Recognition of a KilA-N domain by a designed nanobody

The target is a KilA-N DNA-binding domain-containing protein from unclassified Candidatus Omnitrophota.

Target sequence: MLREDKVIEKIIMKDGKLAISAKDLAGLYKVDESTVVGVIEQKENDFPADFAIKDRDGYFLTESGVAIMLSFLNSDYIAQVNIMALRIFRRIRELFSEYDNGLSAKMIELERKIDGSKDMTSKH

Starting nanobody, numbered sequentially along the chain: EVQLVESGGGVVQPGGSLRLSCVASRIDVEDYRMAWYRQTPGNQRDWLATITSSGSLYYADSVKGRFTVSRDNAKNTVYLQMNSLRPEDTALYYCRDYDRGYWGQGTLVTVSS

Computed backbone of the complex, before any changes:
């Protein structure tokens, strides 16, 4: 049975977006990496840059890329993996939003203390 | 402007082999993701194989074990070694710089007795 902690550790920050490598996603799906890469290569109109990040050495799927992958790799097992992965993507994104809001509020408070300024909303 | 020139196509019997070449100009093939595709009349181009700048290799299931992509950086050339050819491999074969979207003109492979 696939565990959430195994999925969480595969999600990384790539070019400012949460993503999973095609290698790691293929491992979760229990398919060859070429199977995942082949979908991206064959269906490139379905994988614009905000769905699949391609660098010199590899392929990465954003949350959107993982979401549409099921349209091309259809099995009950892969569907279960995708549901878990997408829930984890959402959870991590929510945690980053909570952290970023907290840091912004603290920065606004610190700046107000130092110079008496009360307007820091333009910085966000 | 980037140019990709495929060669090595021809007529071959089932079970035969061919080696396709793709010579690039104005880019170094080692710096980009290079791929092979093929196309039959009335159909979309089908992805076959990719070699990344780091040398990682990816193959479509239909050709895995029969086709091998490689490159020779000194000759600025990407190769597709095609073995155990079948009549369904008959197609126009294209080299592509996937990162920049450039296509070659294609080379025709015909597998027929």
């Amino acid at each position: 049975m696939l565990r959430e902690d195994k999925v969480i550790e595969k999600i990384i920050m790539k070019d400012g977006k949460l993503a999973i490598s095609a290698k790691d996603l293929a491992g979760l799906y229990k398919v060859d990496e070429s199977t995942v890469v082949g979908v991206i290569e064959q269906k490139e109109n379905d994988f614009p840059a905000d769905f699949a990040i391609k660098d010199r050495d590899g392929y990465f799927l954003t949350e959107s890329g993982v979401a549409i992958m099921l349209s091309f790799l259809n099995s009950d097992y892969i569907a279960q993996v995708n549901i878990m992965a997408l829930r984890i993507f959402r959870r991590i994104r929510e945690l980053f939003s909570e952290y970023d809001n907290g840091l912004s509020a603290k920065m606004i408070e610190l700046e107000r203390k130092i110079d008496g300024s009360k307007d820091m909303t333009s910085k966000h | 402007e980037v140019q990709l020139v495929e060669s090595g196509g021809g007529v071959v019997q089932p079970g035969g082999s061919l080696r396709l070449s793709c010579v690039a100009s104005r880019i170094d093939v080692e710096d980009y993701r290079m791929a092979w595709y093929r196309q039959t009349p009335g159909n979309q181009r089908d992805w076959l194989a990719t070699i990344t700048s780091s040398g990682s290799l990816y193959y479509a299931d239909s050709v895995k074990g029969r086709f091998t992509v490689s490159r020779d950086n000194a000759k600025n050339t990407v190769y597709l070694q095609m073995n155990s050819l079948r009549p369904e491999d008959t197609a126009l074969y294209y080299c592509r710089d996937y990162d920049r979207g450039y296509w070659g003109q294609g080379t025709l492979v015909t597998v027929s007795s």

All structures and binding outcomes here are computed predictions, and none is a measurement.

1. The edit is Y to E at position 58, in CDR2, and the model reports greatly impaired binding. In the starting design, which serves as the template, binder Y58 hydrogen-bonds to target E33 and lies against target E33, S34, V37 and Y59. The candidate has no reliable pose, so the cause is uncertain, but glutamate removes the ring and would bring negative charge toward target D32 and E33. The edit is dropped.

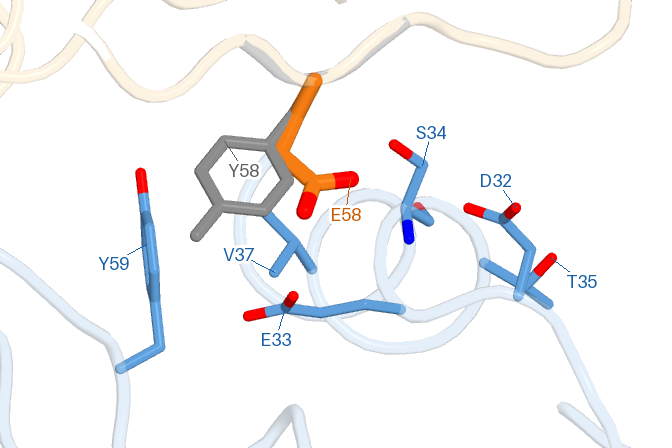
Y to E at position 58, overlaid on the template's pose, with the old side chain gray, the new one orange and target D32, E33, S34, V37 and Y59 blue. The close-ups each come from a single predicted structure, whose polar contacts are dashed; the text counts only contacts that most of the models share.

2. With Y to F at position 58, predicted binding deteriorates sharply relative to the template. Phenylalanine keeps the ring but lacks the hydroxyl that bonds to target E33, and the model cannot place the candidate with confidence. A ring alone appears insufficient here, and binder Y58 stays.

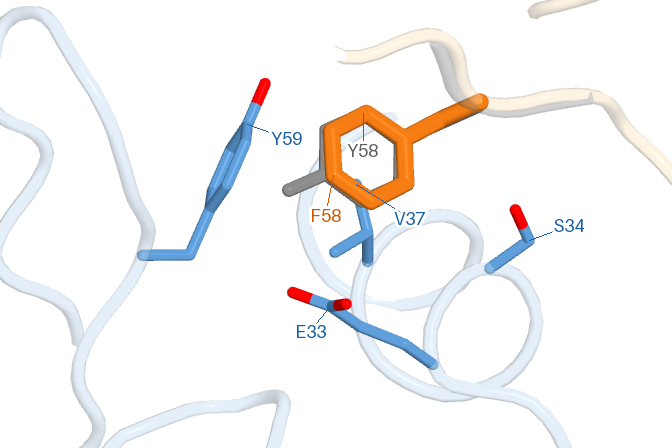
Y to F at position 58, overlaid on the template's pose beside target E33, S34, V37 and Y59.

3. The thing to know about S to Y at position 53, in CDR2, is that it greatly weakens the predicted interaction. Binder S53 rests against target R56 and hydrogen-bonds to its backbone. Tyrosine may be too large for so close an approach to the loop, though no dependable pose is available to confirm this. The serine stays.

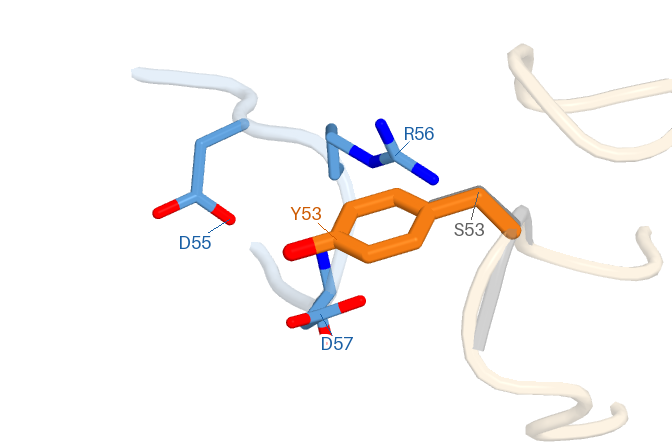
S to Y at position 53, overlaid on the template's pose beside target D55, R56 and D57.

4. The candidate with R to F at position 33, in CDR1, is predicted to bind about as tightly as the template. Binder R33 lies against target K54 and Y59 and hydrogen-bonds to target Y59 and the D55 backbone. Phenylalanine gives up those bonds but spreads its contact to target D55 and G58. Added surface plausibly offsets lost polar contact, and the template is unchanged.

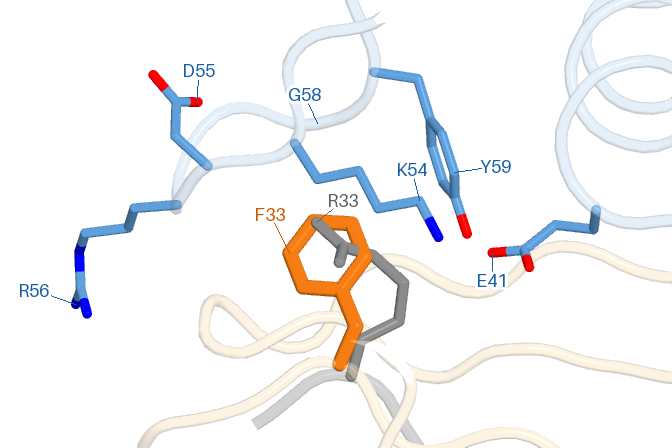
R to F at position 33, with target K54, D55, G58 and Y59.

5. For Y to R at position 98, in CDR3, the model reports improved binding. The tyrosine rests against target E41, E44 and K54, whereas arginine stays against E41 and forms salt bridges with E41 and E44. Binder R33 also pairs with target E41, releasing the D55 backbone. Positive charge seems to suit this acidic helix face, and the candidate becomes the template.

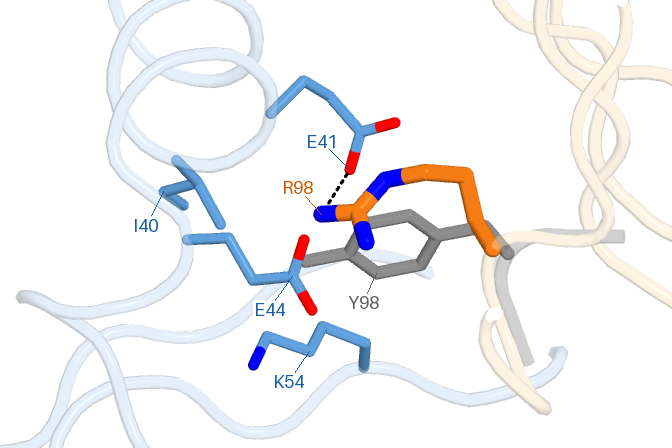
Y to R at position 98, with target I40, E41, E44 and K54.

6. With S to G at position 54, in CDR2, predicted binding improves relative to the template. The serine only grazes target R56, while glycine makes a backbone-to-backbone hydrogen bond with it. Binder T52 and S56 also gain bonds to the backbones of target R56 and D57, respectively. Glycine, flexible and without a side chain, probably lets the loops settle together. The edit is carried forward.

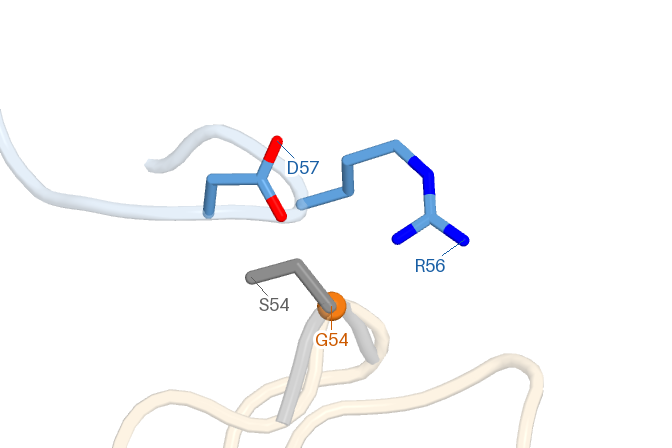
S to G at position 54, with target R56 and D57.

7. The point about G to A at position 54 is that it weakens the modelled interaction. Alanine scarcely reaches target R56, and the hydrogen bonds from binder positions 52, 54 and 56 to the target backbone disappear. Even a methyl group seems to disturb the fit, so glycine stays.

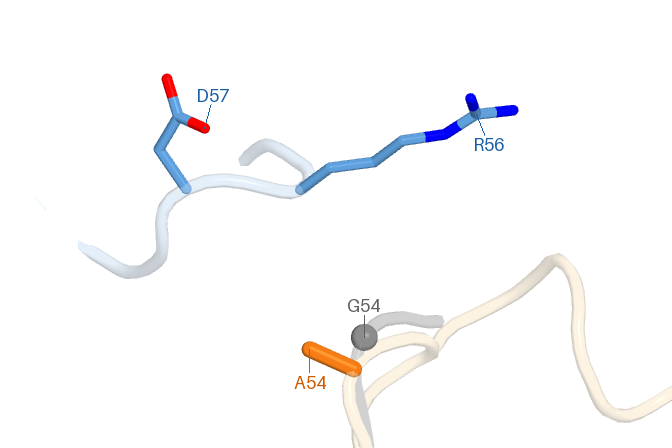
G to A at position 54, with target R56 and D57.

8. The candidate with R to F at position 96, in CDR3, is predicted to bind far less tightly than the template. Binder R96 forms a salt bridge with target E44, which phenylalanine merely brushes. Binder R98 gains a bond to the backbone of target E41, but this apparently cannot replace the lost charge pair. The arginine stays.

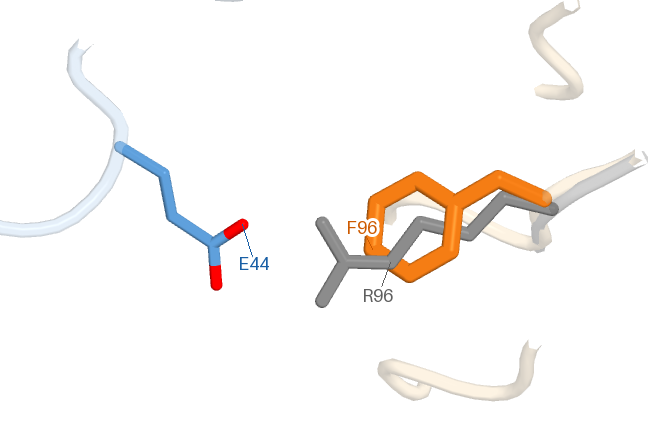
R to F at position 96, with target E44.

9. For Y to L at position 58, the model reports severely impaired binding. Leucine is hydrophobic but offers neither tyrosine's flat ring nor its hydrogen bond to target E33. No trustworthy pose emerges, so it is only an inference that nonpolar bulk is inadequate here. The edit is dropped.

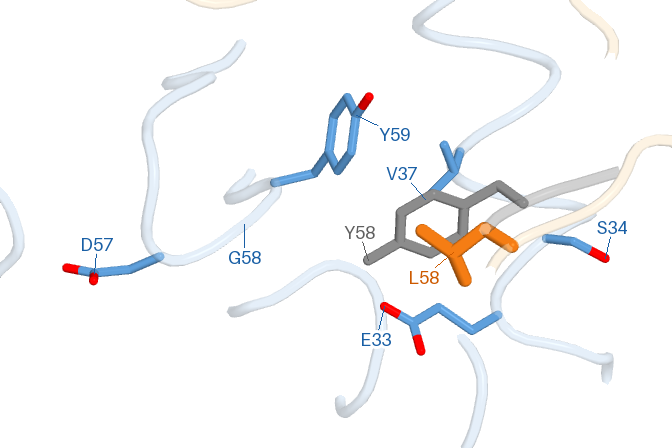
Y to L at position 58, with target E33, S34, V37 and Y59.

10. With Y to K at position 58, predicted binding falls far below that of the template. Lysine could in principle pair with target E33, yet the model finds no convincing arrangement. A flexible charged chain seems a poor substitute for the tyrosine lying against target S34 and V37, and the template stands.

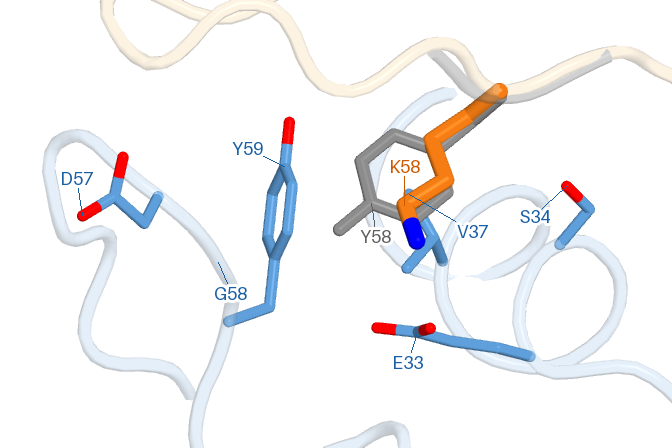
Y to K at position 58, overlaid on the template's pose beside target E33, S34, V37 and Y59.

11. The thing to know about R to Y at position 33 is that it strengthens the predicted interaction. Arginine's salt bridge to target E41 and hydrogen bond to target Y59 are lost. In exchange, tyrosine covers target K54, D55, G58 and Y59 and hydrogen-bonds to the D55 and G58 backbones. Phenylalanine covers the same residues without benefit in candidate 4, which suggests that the hydroxyl matters, although the templates differ. This candidate becomes the template.

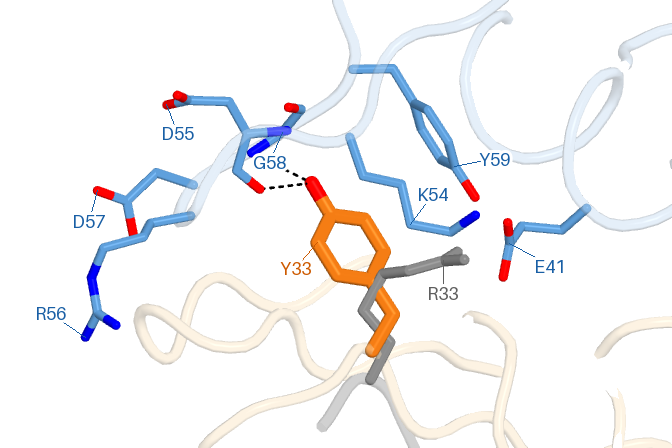
R to Y at position 33, with target E41, K54, D55, G58 and Y59.

12. The candidate with S to T at position 56, in CDR2, is expected to bind about as tightly as the template. Binder S56 now simply rests against target D57. Threonine keeps that contact and adds a hydrogen bond to it, while binder Y58 loses touch with target S34. These changes may cancel, and the serine stays.

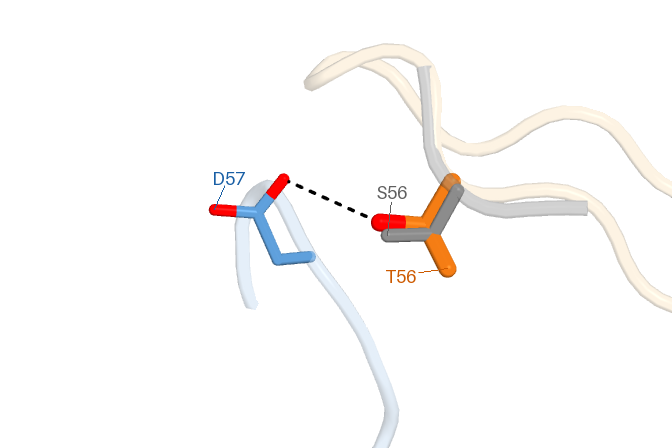
S to T at position 56, with target D57.

13. For S to N at position 56, the model reports essentially unaltered binding. Asparagine lies against target D57 as serine does and adds a hydrogen bond to its backbone. The contacts do not explain why this brings no gain, but the position appears tolerant of small polar residues. The edit is not adopted.

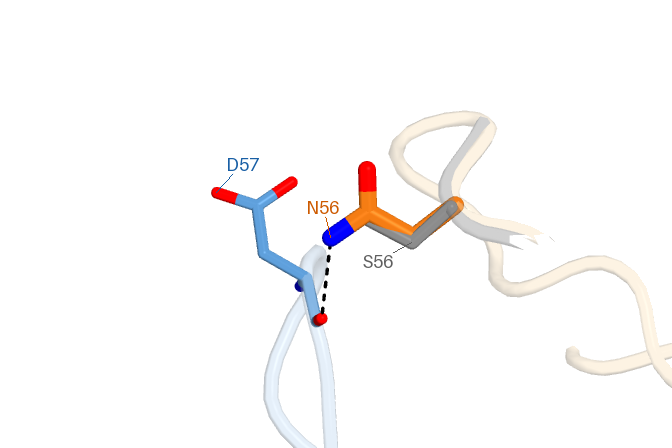
S to N at position 56, with target D57.

14. With Y to W at position 33, predicted binding persists at about the template's level. Tryptophan keeps contact with target K54, G58 and Y59 and a hydrogen bond to the D55 backbone, though it lacks the bond to G58. Either aromatic side chain seems to serve, perhaps because each can donate a hydrogen bond. Binder Y33 stays.

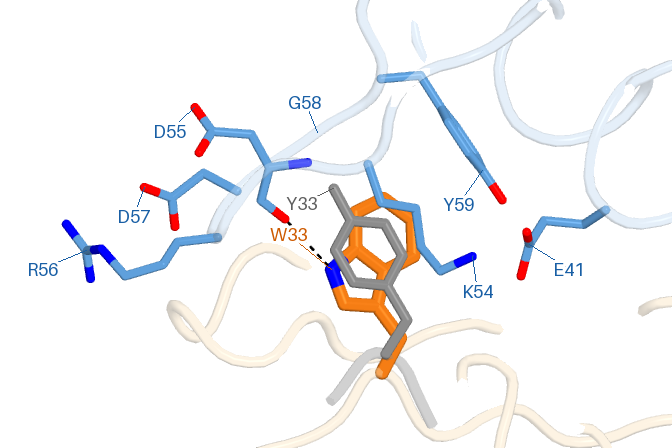
Y to W at position 33, with target K54, D55, G58 and Y59.

15. The point about T to I at position 50, in CDR2, is that it weakens the computed interaction. Binder T50 both touches target E41 and hydrogen-bonds to it, while isoleucine only touches it. A nonpolar group probably leaves the carboxylate less well satisfied, and some packing by binder Y37, S56 and Y58 is also lost. The threonine stays.

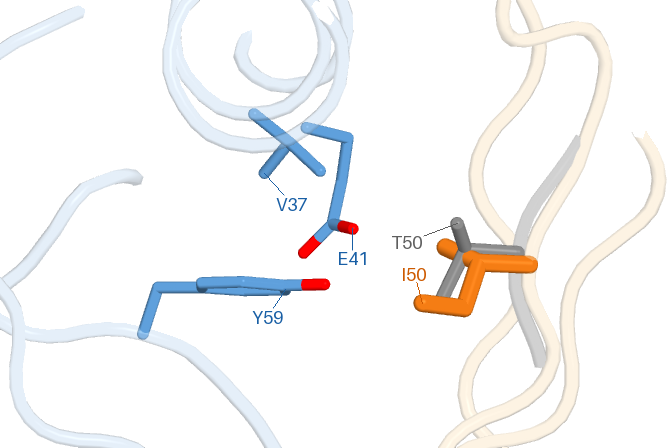
T to I at position 50, with target V37, E41 and Y59.

16. The candidate with T to Y at position 52, in CDR2, is predicted to bind less tightly than the template. Binder T52 bonds to the backbone of target R56 and lies against D57, whereas tyrosine only leans on R56. Binder Y33 also loses its hold on target G58 and its packing against D55, suggesting that the bulky ring disturbs the fit along the loop. The edit is dropped.

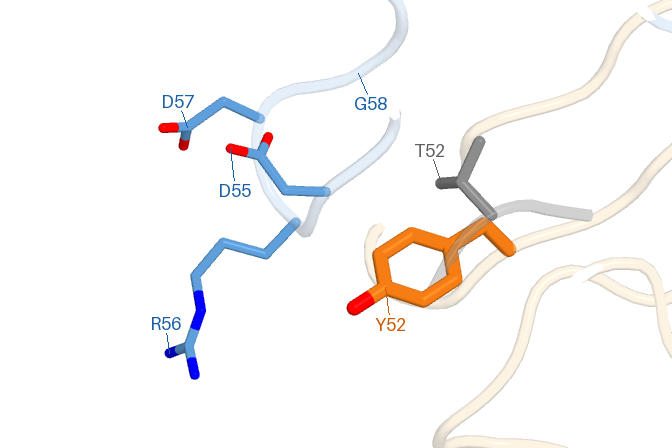
T to Y at position 52, with target D55, R56, D57 and G58.

17. For Y to K at position 58, now in the template carrying Y33, the model again reports greatly impaired binding. Here binder Y58 lies against target E33, S34 and V37 and hydrogen-bonds to E33 and the D57 backbone. The lysine candidate cannot be placed reliably, so the gain at position 33 does not appear to make Y58 dispensable. The template stands.

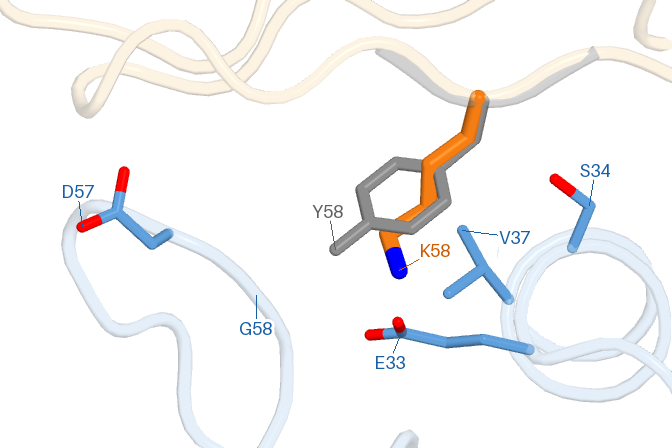
Y to K at position 58, overlaid on the template's pose beside target E33, S34, V37 and D57.

18. With G to Y at position 54, predicted binding deteriorates steeply relative to the template. Tyrosine rests on target R56, but the backbone-to-backbone bond is gone, and binder T52 loses its contacts with target R56 and D57. As with serine and alanine, a side chain here seems to obstruct the close approach of the backbones. Glycine stays.

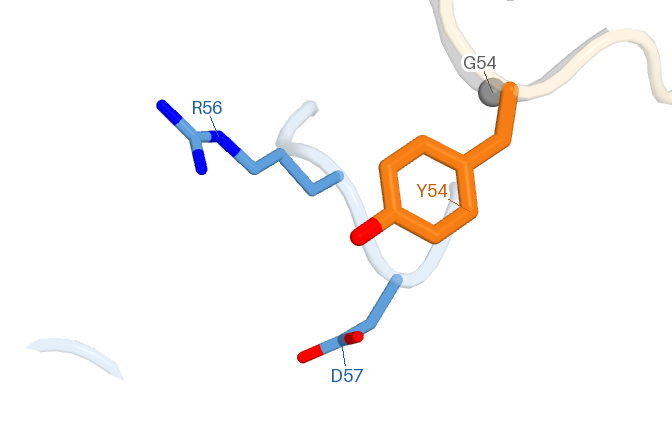
G to Y at position 54, with target R56 and D57.

19. The thing to know about R to S at position 98 is that it weakens the predicted interaction. Serine hydrogen-bonds to target E41 and keeps the bond from its own backbone to target K54, but lacks arginine's salt bridges with target E41 and E44 and its bond to target Y59. Binder T50 also parts from target E41. Together with candidate 5, this points to the value of a long, positive side chain, and the arginine stays.

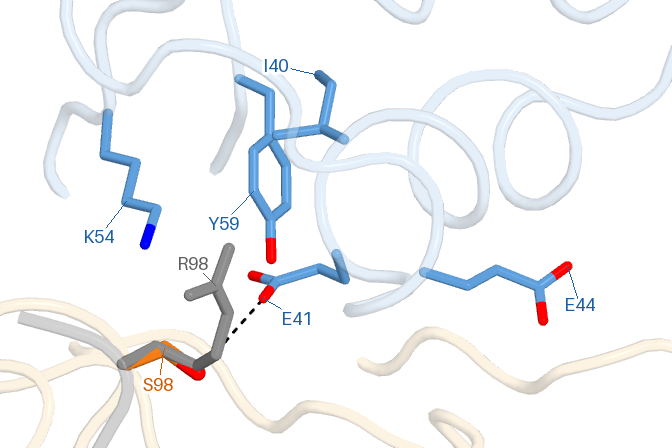
R to S at position 98, with target E41, E44, K54 and Y59.

The best design is candidate 11, which combines Y to R at position 98, S to G at position 54 and R to Y at position 33. It is predicted to bind far better than the starting nanobody, and its interface is modelled with confidence.

Final sequence: EVQLVESGGGVVQPGGSLRLSCVASRIDVEDYYMAWYRQTPGNQRDWLATITSGGSLYYADSVKGRFTVSRDNAKNTVYLQMNSLRPEDTALYYCRDRDRGYWGQGTLVTVSS

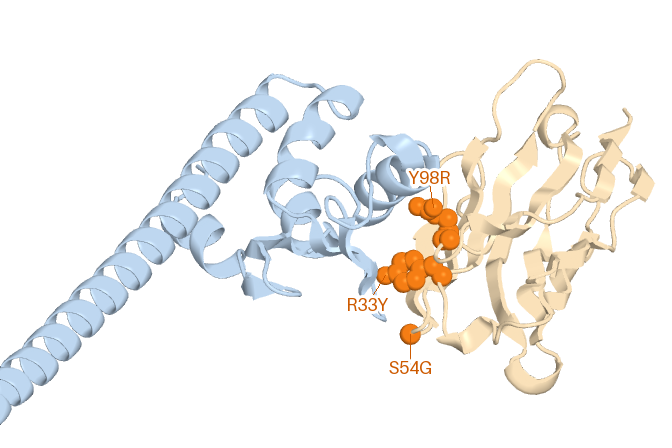
The whole final complex, with the target pale blue, the binder pale orange and the side chains that differ from the start shown as orange spheres.

Against the target's acidic helix, the predictions favor positive charge and hydrogen-bond donors. Binder R96 pairs with target E44, binder R98 pairs with target E41 and E44, and binder T50 offers a hydroxyl to target E41. Near the start of that helix, binder position 58 calls for tyrosine, with even phenylalanine faring far worse. Binder Y37, R45, W47, Y59 and K64 also contact this region, but their importance is untested.

Against the target's stretch from K54 to Y59, the predictions favor a close fit to the backbone. This means an aromatic hydrogen-bond donor, tyrosine or tryptophan, at binder position 33, glycine at 54, and the small polar threonine and serine at 52 and 53. Binder position 56 accepts serine, threonine or asparagine. The predictions disfavor replacing the binder's Y58, removing its positive charge at 96 or 98, making position 50 nonpolar, placing bulky rings at 52 or 53, and adding a side chain at 54.